Researcher: The target is FliS, the flagellar secretion chaperone, here from Gammaproteobacteria. Its sequence is: MGHEEALRAYRQVDTLRALESASPHRLVLMLMDGAERAIACARGHLMRGEPGPKGVQIGRAITLIEGLRSGLDHAQGGEIAGNLDALYLYLQQRLLLANLDGRVDLLDEVTVLLRQIRSAWEAIDPQIQPGATATRAESAPAIP
The binder is a 63-residue minibinder, and the starting design, our first baseline, is: MSEEERRFARALRAFLRRQYGMDPSDEAIERAARAVREAEERMLETEEGREARRRLERLLGLR

This is the structural model for those sequences.
Amino acid sequence: MGHEEALRAYRQVDTLRALESASPHRLVLMLMDGAERAIACARGHLMRGEPGPKGVQIGRAITLIEGLRSGLDHAQGGEIAGNLDALYLYLQQRLLLANLDGRVDLLDEVTVLLRQIRSAWEAIDPQIQPGATATRAESAPAIP
Amino acid sequence: MSEEERRFARALRAFLRRQYGMDPSDEAIERAARAVREAEERMLETEEGREARRRLERLLGLR
């Protein structure tokens, strides 16, 4: 097992520990980051003609987005939970199609949409919002 | 801002309070609501996006 394998394993374990300890809001951002990274890796594999590794990374992205879906509580979240779930389902379907047909344009579409949804979650970042902490961090409210 | 936009923003605030215990500023809610609505609008420009929405509505028993 080379250094590259050790680094890959290390990153995977670190990600899982962070997910288990994160606040619900942080978890959403982390899952989105993971999905975006997997899509970027898949894009590179697709451009290099590497269908096996491409499929692995697309599958990882689909799984991470499933995590976003499983975090929704439709009983408490009402209409908004439904809207987000529909968006996430759409992303998963576009990723599946991108994998089947080798379409970079679909990978790029998912990346754009995922970043846009992520920007919504960043806008409500607890560090920026009143009442997120008793002392509110001096890190700038870059989104207001 | 239209009445529909205000209704969506109120729904988003309730969602964030109920599921995440968060109560962002009005400005943060407006920005987040715009981002979600724009993503949804982009999704609905495709037949696949409209079908995904319909499929989810059937699974949730809304139609």

Modeller: Everything I say about structure or binding is computed from modelled interfaces; no experiment stands behind any of it.

Researcher: Start with helix 1 of the binder. Hypothetically, would A11H make this binder worse at binding the target, or better?

Modeller: Worse, by prediction. In the baseline, the binder's A11 is a small side chain packed against the target's I80. H11 keeps that contact and adds a hydrogen bond to the target's E79, yet the variant still ranks lower. Perhaps a larger, more polar ring suits the space beside I80 less well than a plain methyl group. The baseline stays as it is.

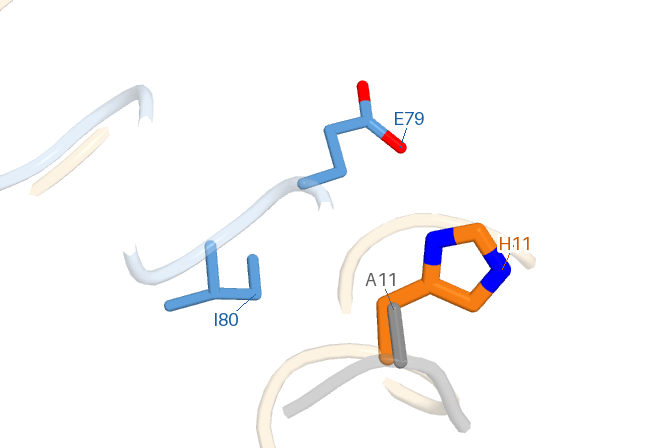
A11H in close-up, with the old side chain in gray, the new one in orange and the target's E79 and I80 in blue. Only one of the repeated predictions is pictured each time, with dashes for its possible hydrogen bonds; the text follows the consensus of the predictions, so the two can differ.

Researcher: Now helix 2. Would the A39F variant be preferred over the baseline for engaging the target?

Modeller: No, the baseline is predicted to bind much better. A39 sits against the target's L87. With F39 the model no longer settles on a binding pose it can trust, so there are no new contacts to interpret. Phenylalanine is far bulkier than alanine, and the likely problem is a lack of room between the helix and the target. The replacement is dropped.

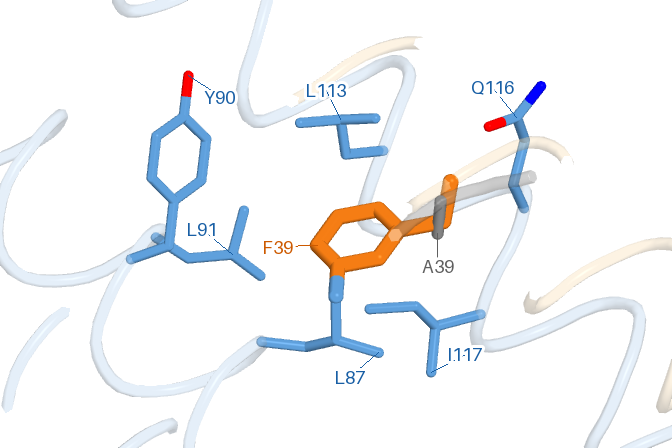
A39F in close-up, with the target's L87, Y90, L91, L113, Q116 and I117.

Researcher: Would you tell me whether M22F, in the loop after helix 1, is a gain or a loss for binding, in your view?

Modeller: Seemingly a loss, according to the predictions. M22 touches the target's H25, I124 and P126. F22 keeps H25 and I124, gives up P126 and picks up W121 instead. That is an exchange of contacts rather than a clear deficit, so the contacts alone don't settle it. One possibility is that a stiff aromatic ring adapts to this mixed surface less easily than flexible methionine. M22 remains.

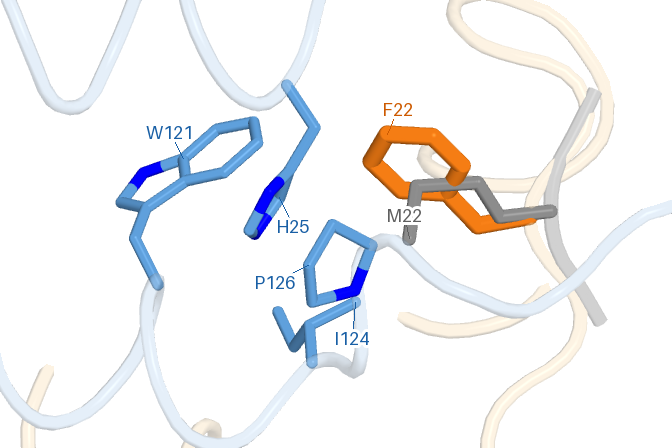
M22F in close-up, with the target's H25, W121, I124 and P126.

Researcher: Say whether S25E, a little further along that loop, raises binding.

Modeller: It doesn't; predicted binding is flat. Neither S25 nor E25 holds any lasting contact with the target. A side chain that meets nothing has little to change, even when it gains a negative charge, which would fit the result. With no advantage to show, the variant isn't adopted, and the baseline is still the starting design.

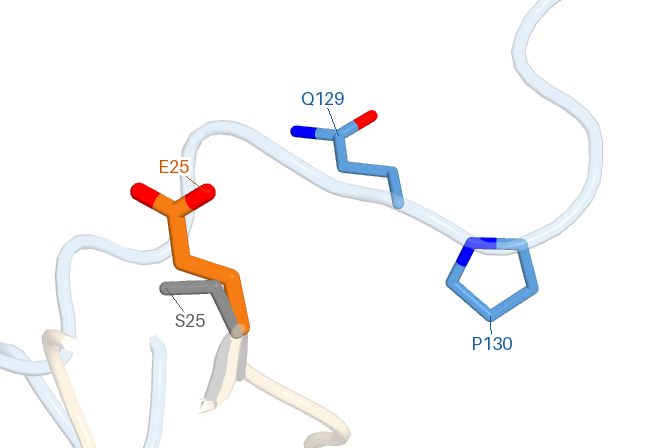
S25E in close-up, with the target's Q129 and P130.

Researcher: Next, three replacements at once: A11W/R31Y/R42F. Is that bad news for the binding of the binder?

Modeller: Yes, the prediction is bad news, despite several added contacts. W11 still packs on the target's I80 and now also on E79. Y31, replacing an arginine that only grazed A123, packs on S119 and A123 and hydrogen-bonds to S119. F42 keeps R42's contact with L113 and adds E109. What disappears is the salt bridge between the binder's R7 and the target's E79. Losing that charge pair may outweigh the new packing, though the three replacements can't be judged separately. The baseline is kept.

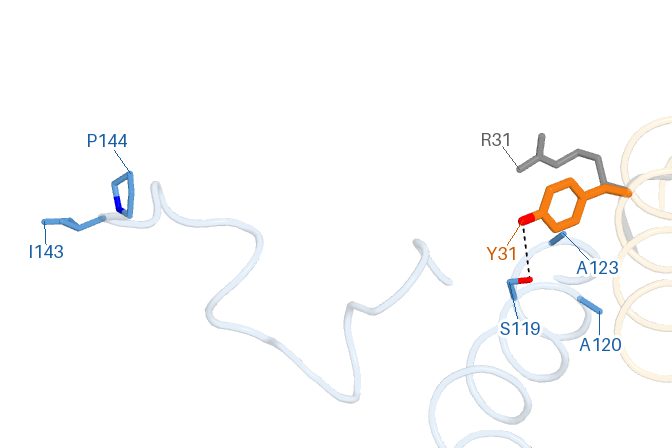
R31Y from the A11W/R31Y/R42F variant in close-up, with the target's S119, A120, A123, I143 and P144.

Researcher: True or false: A11V/E40K/R55L would cost the binder some of its binding to the target.

Modeller: True, and the predicted loss is large. The model finds no dependable pose for this variant. In the baseline, A11 packs on the target's I80, while E40 only brushes N83 and L87, and R55 only brushes L89 and Q93. The set makes one small side chain larger, reverses a charge and removes another. Without a reliable pose, the contacts can't say which of these does the damage. None of the three is carried forward.

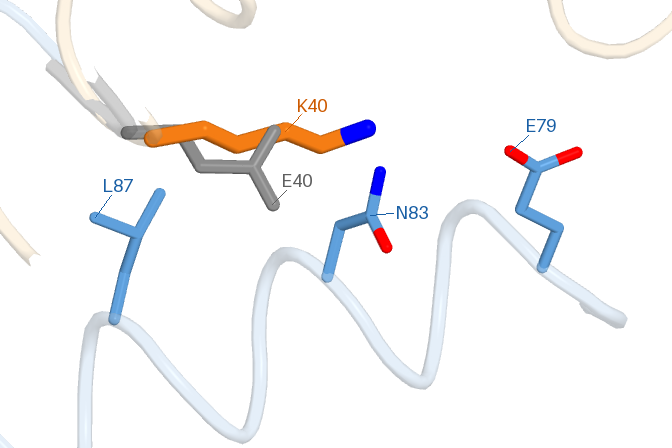
E40K from the A11V/E40K/R55L variant, laid onto the baseline's pose, with the target's E79, N83 and L87.

Researcher: Hypothetically, would R7Q/R42H/E48K make the binder worse at binding the target, or better?

Modeller: Much worse, as modelled. The baseline has two salt bridges here: the binder's R7 with the target's E79, and the binder's E48 with the target's R94. Both vanish, and neither Q7 nor K48 finds a steady contact in their place. H42 does well on paper, keeping L113 and adding packing and a hydrogen bond to E109. M22 also gains W121, while L60 loses H74. The likeliest reason for the drop is charge: Q7 is neutral, and K48 faces R94 with the same sign. Still, the replacements came together, so their shares are unknown. The baseline doesn't move.

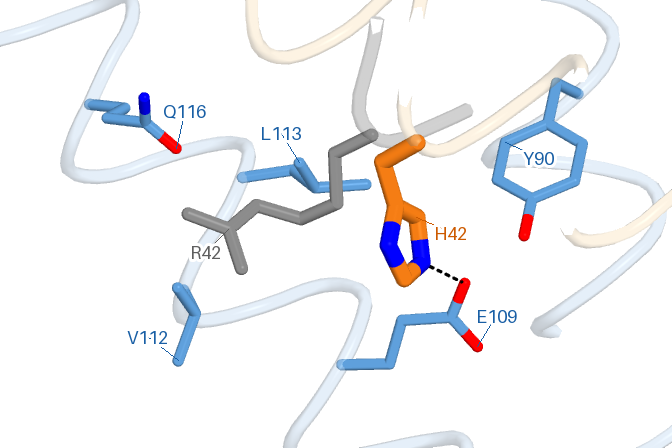
R42H from the R7Q/R42H/E48K variant in close-up, with the target's Y90, E109, V112, L113 and Q116.

Researcher: Would the M43E variant, near the end of helix 2, be preferred over the baseline?

Modeller: No, the baseline is predicted to be far better. M43 packs on the target's A86, L87 and Y90, a largely greasy patch. With E43 the modelled complex loses its trustworthy pose. Burying a negative charge against such a surface is costly, which probably explains the fall. M43 stays.

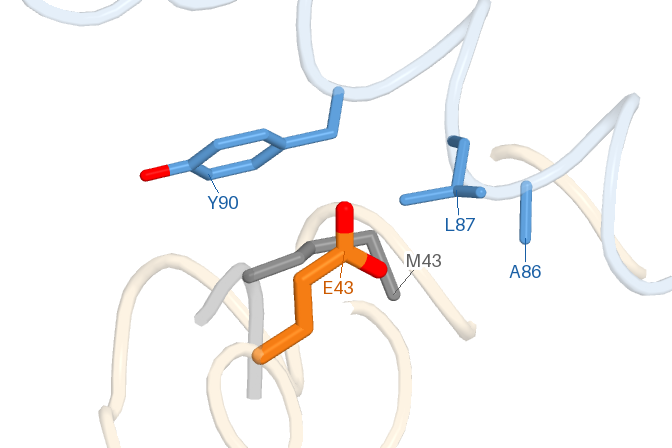
M43E, laid onto the baseline's pose, with the target's A86, L87 and Y90.

Researcher: Is Q19D, back on helix 1, a gain or a loss for binding, in your view?

Modeller: Seemingly a heavy loss, by prediction. Q19's side chain hydrogen-bonds to the backbone of the target's G71 and D73, and it packs on D73 and G77. D19 leaves no pose that can be relied on. Aspartate brings a negative charge close to the target's own D73, and repulsion between the two is a reasonable suspect. Q19 is retained.

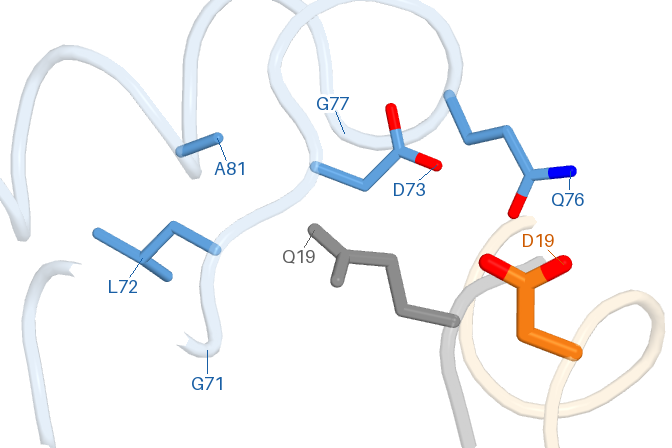
Q19D, laid onto the baseline's pose, with the target's G71, L72, D73, Q76, G77 and A81.

Researcher: Say whether L60Y, on helix 3, raises binding.

Modeller: It does, in the predictions. L60 packs on the target's H74. Y60 keeps that packing and adds a hydrogen bond to the same histidine. The likely benefit is that tyrosine offers both an aromatic face and a polar group, where leucine offers only grease. L60Y goes into the baseline.

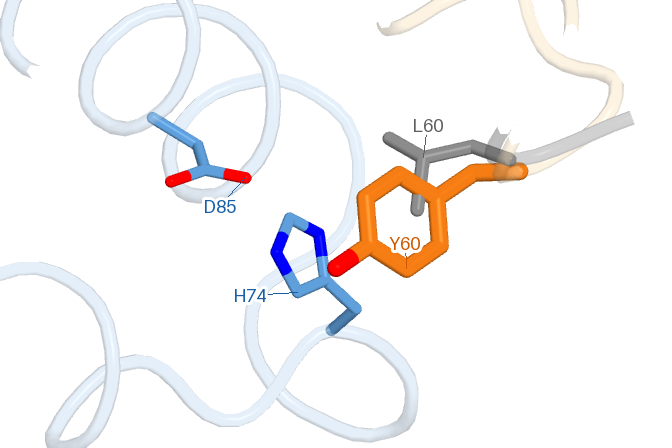
L60Y in close-up, with the target's H74 and D85.

Researcher: So the baseline now carries L60Y. I would like to ask whether L56I, one helical turn earlier, is bad news for binding.

Modeller: No, it's predicted to be good news. In this baseline, L56 packs on the target's D85 and A86. I56 holds both and also reaches G82 and L89. Elsewhere, Q19 loses its hydrogen bond to the backbone of G71, yet the variant still comes out ahead. Isoleucine is as greasy as leucine but differently branched, and that shape may simply match this patch better. L56I joins L60Y in the baseline.

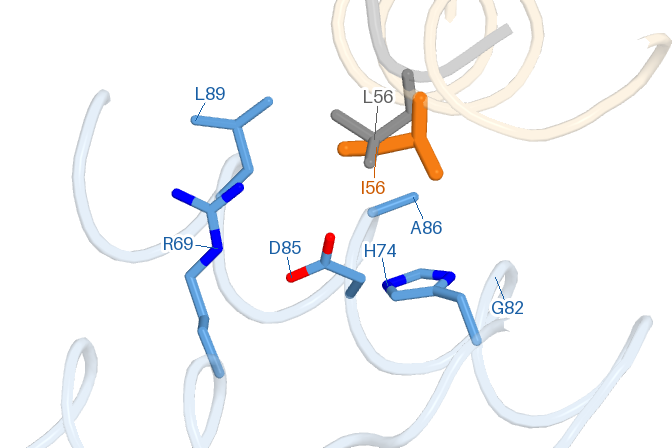
L56I in close-up, with the target's R69, H74, G82, D85, A86 and L89.

Researcher: Starting from L60Y/L56I, then: true or false, L16N/A32G/I56K would cost the binder some of its binding.

Modeller: True, and the computed cost is severe, with no pose the model stands behind. Before the change, L16 packs on the target's W121 and I124, A32 on A120, and I56 on G82, D85, A86 and L89. The variant puts a polar side chain, a bare glycine and a positive charge in those three places. Loss of greasy packing is the probable theme, but the blame can't be divided. The baseline is unchanged.

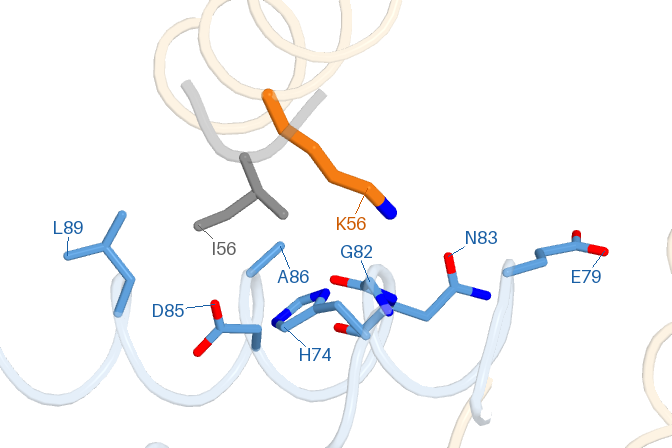
I56K from the L16N/A32G/I56K variant, laid onto the baseline's pose, with the target's H74, E79, G82, N83, D85, A86 and L89.

Researcher: Hypothetically, would F8L/Q19E/I56F make the binder worse at binding the target, or better?

Modeller: Far worse, by prediction, and again without a pose worth reading. In the baseline, F8 packs on the target's I80. Q19 packs on D73 and G77 and hydrogen-bonds to the backbone of D73, and I56 covers its four-residue patch. F8L and I56F both stay greasy, so Q19E stands out: like D19 earlier, it places a negative charge near D73. That is only a suspicion, since nothing here isolates it. All three are set aside.

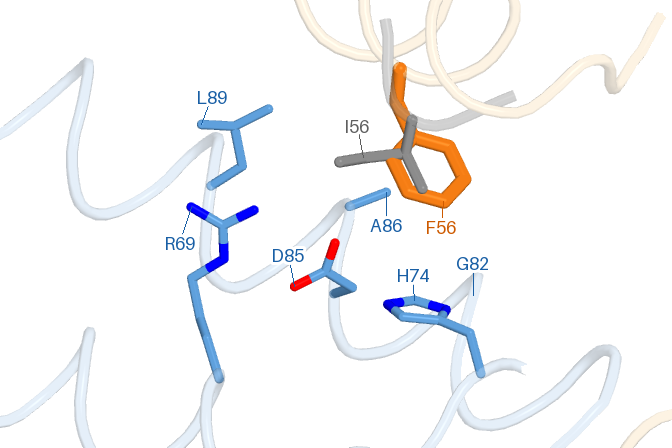
I56F from the F8L/Q19E/I56F variant in close-up, with the target's R69, H74, G82, D85, A86 and L89.

Researcher: Would the R42K variant be preferred over the baseline for engaging the target?

Modeller: No; neither is predicted to bind better. R42 packs on the target's L113, and K42 does the same. The binder's T46 also gains some packing on Y90, with no visible benefit to the ranking. Lysine keeps the positive charge and a long, flexible chain, so a near-even result makes sense. R42 stays in the baseline.

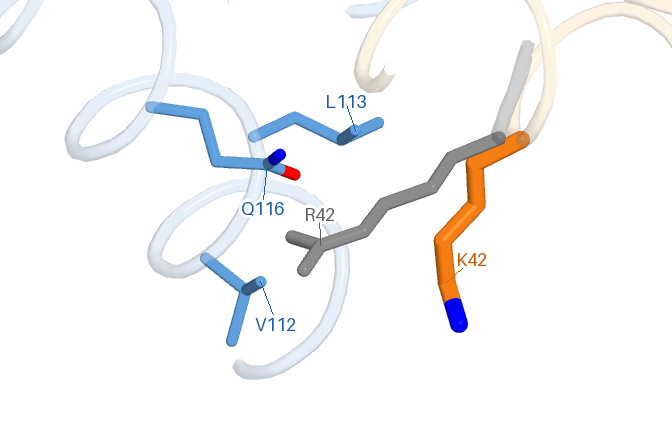
R42K in close-up, with the target's V112, L113 and Q116.

Researcher: And L16D/A28N/R31K: a gain or a loss, in your view?

Modeller: Seemingly a large loss, as computed, and the pose is no longer dependable. L16 packs on the target's W121 and I124, while A28 and R31 make only marginal contact, A28 with A123 and I124, R31 with A123. L16D is the most drastic of the three, since it sets a negative charge against a greasy surface. I'd suspect it first, without being able to prove it from a combined variant. Nothing is carried forward.

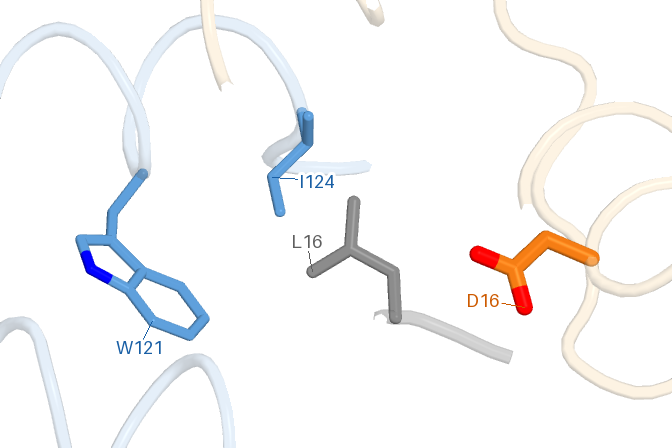
L16D from the L16D/A28N/R31K variant, laid onto the baseline's pose, with the target's W121 and I124.

Researcher: Say whether A39G raises binding.

Modeller: It doesn't; the prediction is that it lowers it. A39 packs on the target's L87 and Q116, whereas G39 only skims L87 and L113. Around it, A32 and A35 lose their packing on A120, and T46 trades its hydrogen bond to Y90 for packing. R31 gains contact with A120 and A123, but that doesn't rescue the variant. The simplest reading is that glycine, having no side chain, leaves the helix too little to pack with. A39 is kept.

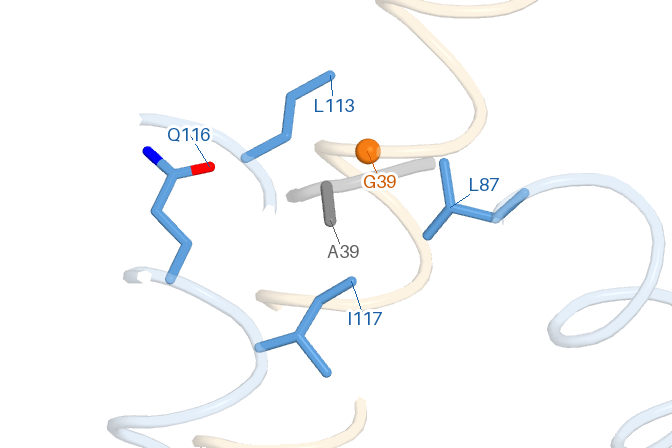
A39G in close-up, with the target's L87, L113, Q116 and I117.

Researcher: Would R53Y, on helix 3, be bad news for the binding of the binder?

Modeller: Yes, bad news, by prediction. R53 scarcely reaches the target's A86, while Y53 packs on it properly. On contacts alone that looks like an improvement, so they don't explain the lower ranking, and I'd leave the cause open. The baseline remains L60Y/L56I.

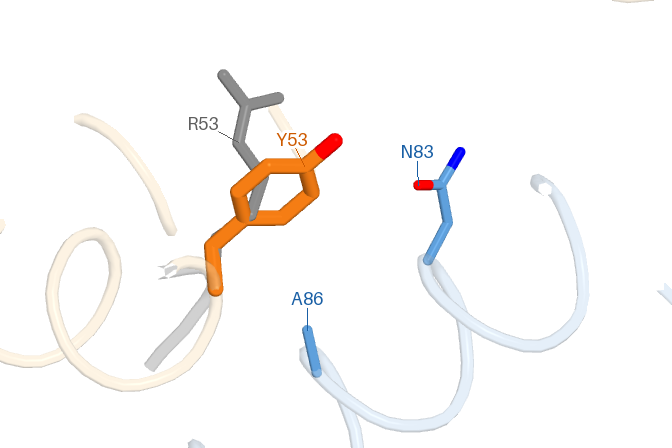
R53Y in close-up, with the target's N83 and A86.

Researcher: True or false: S25P/A28R/E57R would cost the binder some of its binding to the target.

Modeller: False; it's predicted to gain binding. The visible change is at R28, at the start of helix 2. A28 only grazed the target's A123 and I124, but R28's side chain hydrogen-bonds to the backbone of A123 and D125 and packs on A123. P25, like S25, touches nothing steadily, and R57 merely comes near N83. A long, polar arginine reaching exposed backbone is the likely source of the gain, though the other two replacements can't be ruled out as contributors. All three enter the baseline.

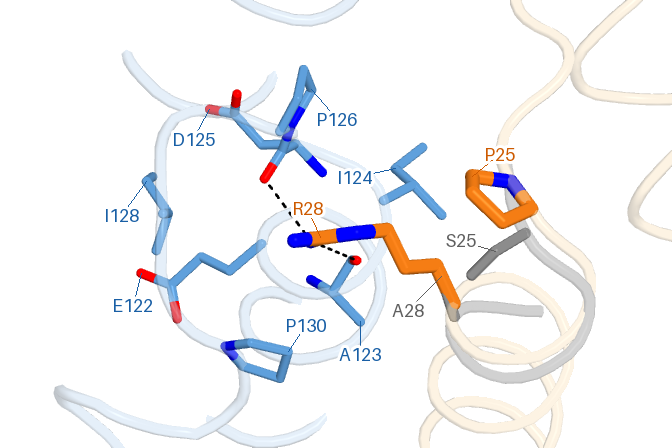
A28R and S25P from the S25P/A28R/E57R variant in close-up, with the target's E122, A123, I124, D125, P126, I128 and P130.

Researcher: Which design stands as the overall best?

Modeller: This one, carrying S25P/A28R/L56I/E57R/L60Y and predicted to be far better than the starting design: MSEEERRFARALRAFLRRQYGMDPPDERIERAARAVREAEERMLETEEGREARRRIRRLYGLR

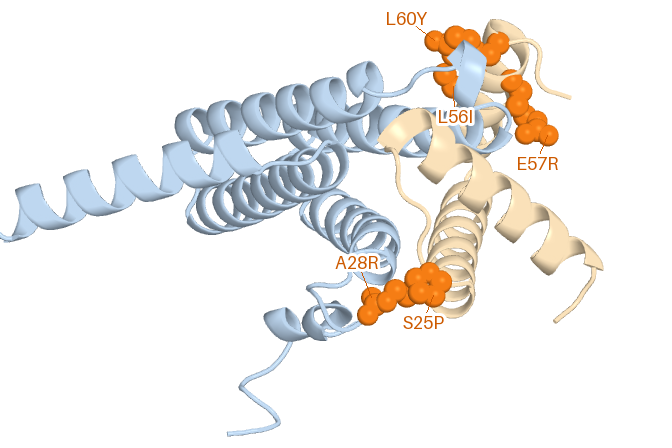
The whole final complex, with the target in pale blue, the binder in pale orange and the side chains that differ from the start shown as orange spheres.

Researcher: What, then, does this target want from a binder?

Modeller: The predictions favor a greasy core with polar contacts around it. On helix 1, F8, A11, L12 and F15 gather on the target's I80, and L16 covers W121 and I124. Position 11 looks best small: histidine alone ranks lower, and the variants containing tryptophan or valine also fall. Position 16 appears to need grease, since both variants that made it polar or charged collapse, though always in company.

On helix 2, position 39 wants exactly alanine among those tried; phenylalanine and glycine both lose. Position 43 wants methionine's greasy reach, not a negative charge. Position 42 accepts arginine or lysine about equally. On helix 3, isoleucine beats leucine at 56, and tyrosine beats leucine at 60, beside the target's H74.

Among the polar positions, 19 favors neutral glutamine, and negative charge near D73 is best avoided: aspartate fails alone, glutamate in a combination. Arginine at 28 looks useful for reaching the backbone of A123 and D125, with its credit still shared. Keeping R7 opposite E79 and E48 opposite R94 seems prudent, although neither pair was tested by itself.

Finally, an added contact is no guarantee. A11H and R53Y both gain one and still rank lower, so a new contact is worth weighing against how well the whole interface holds together.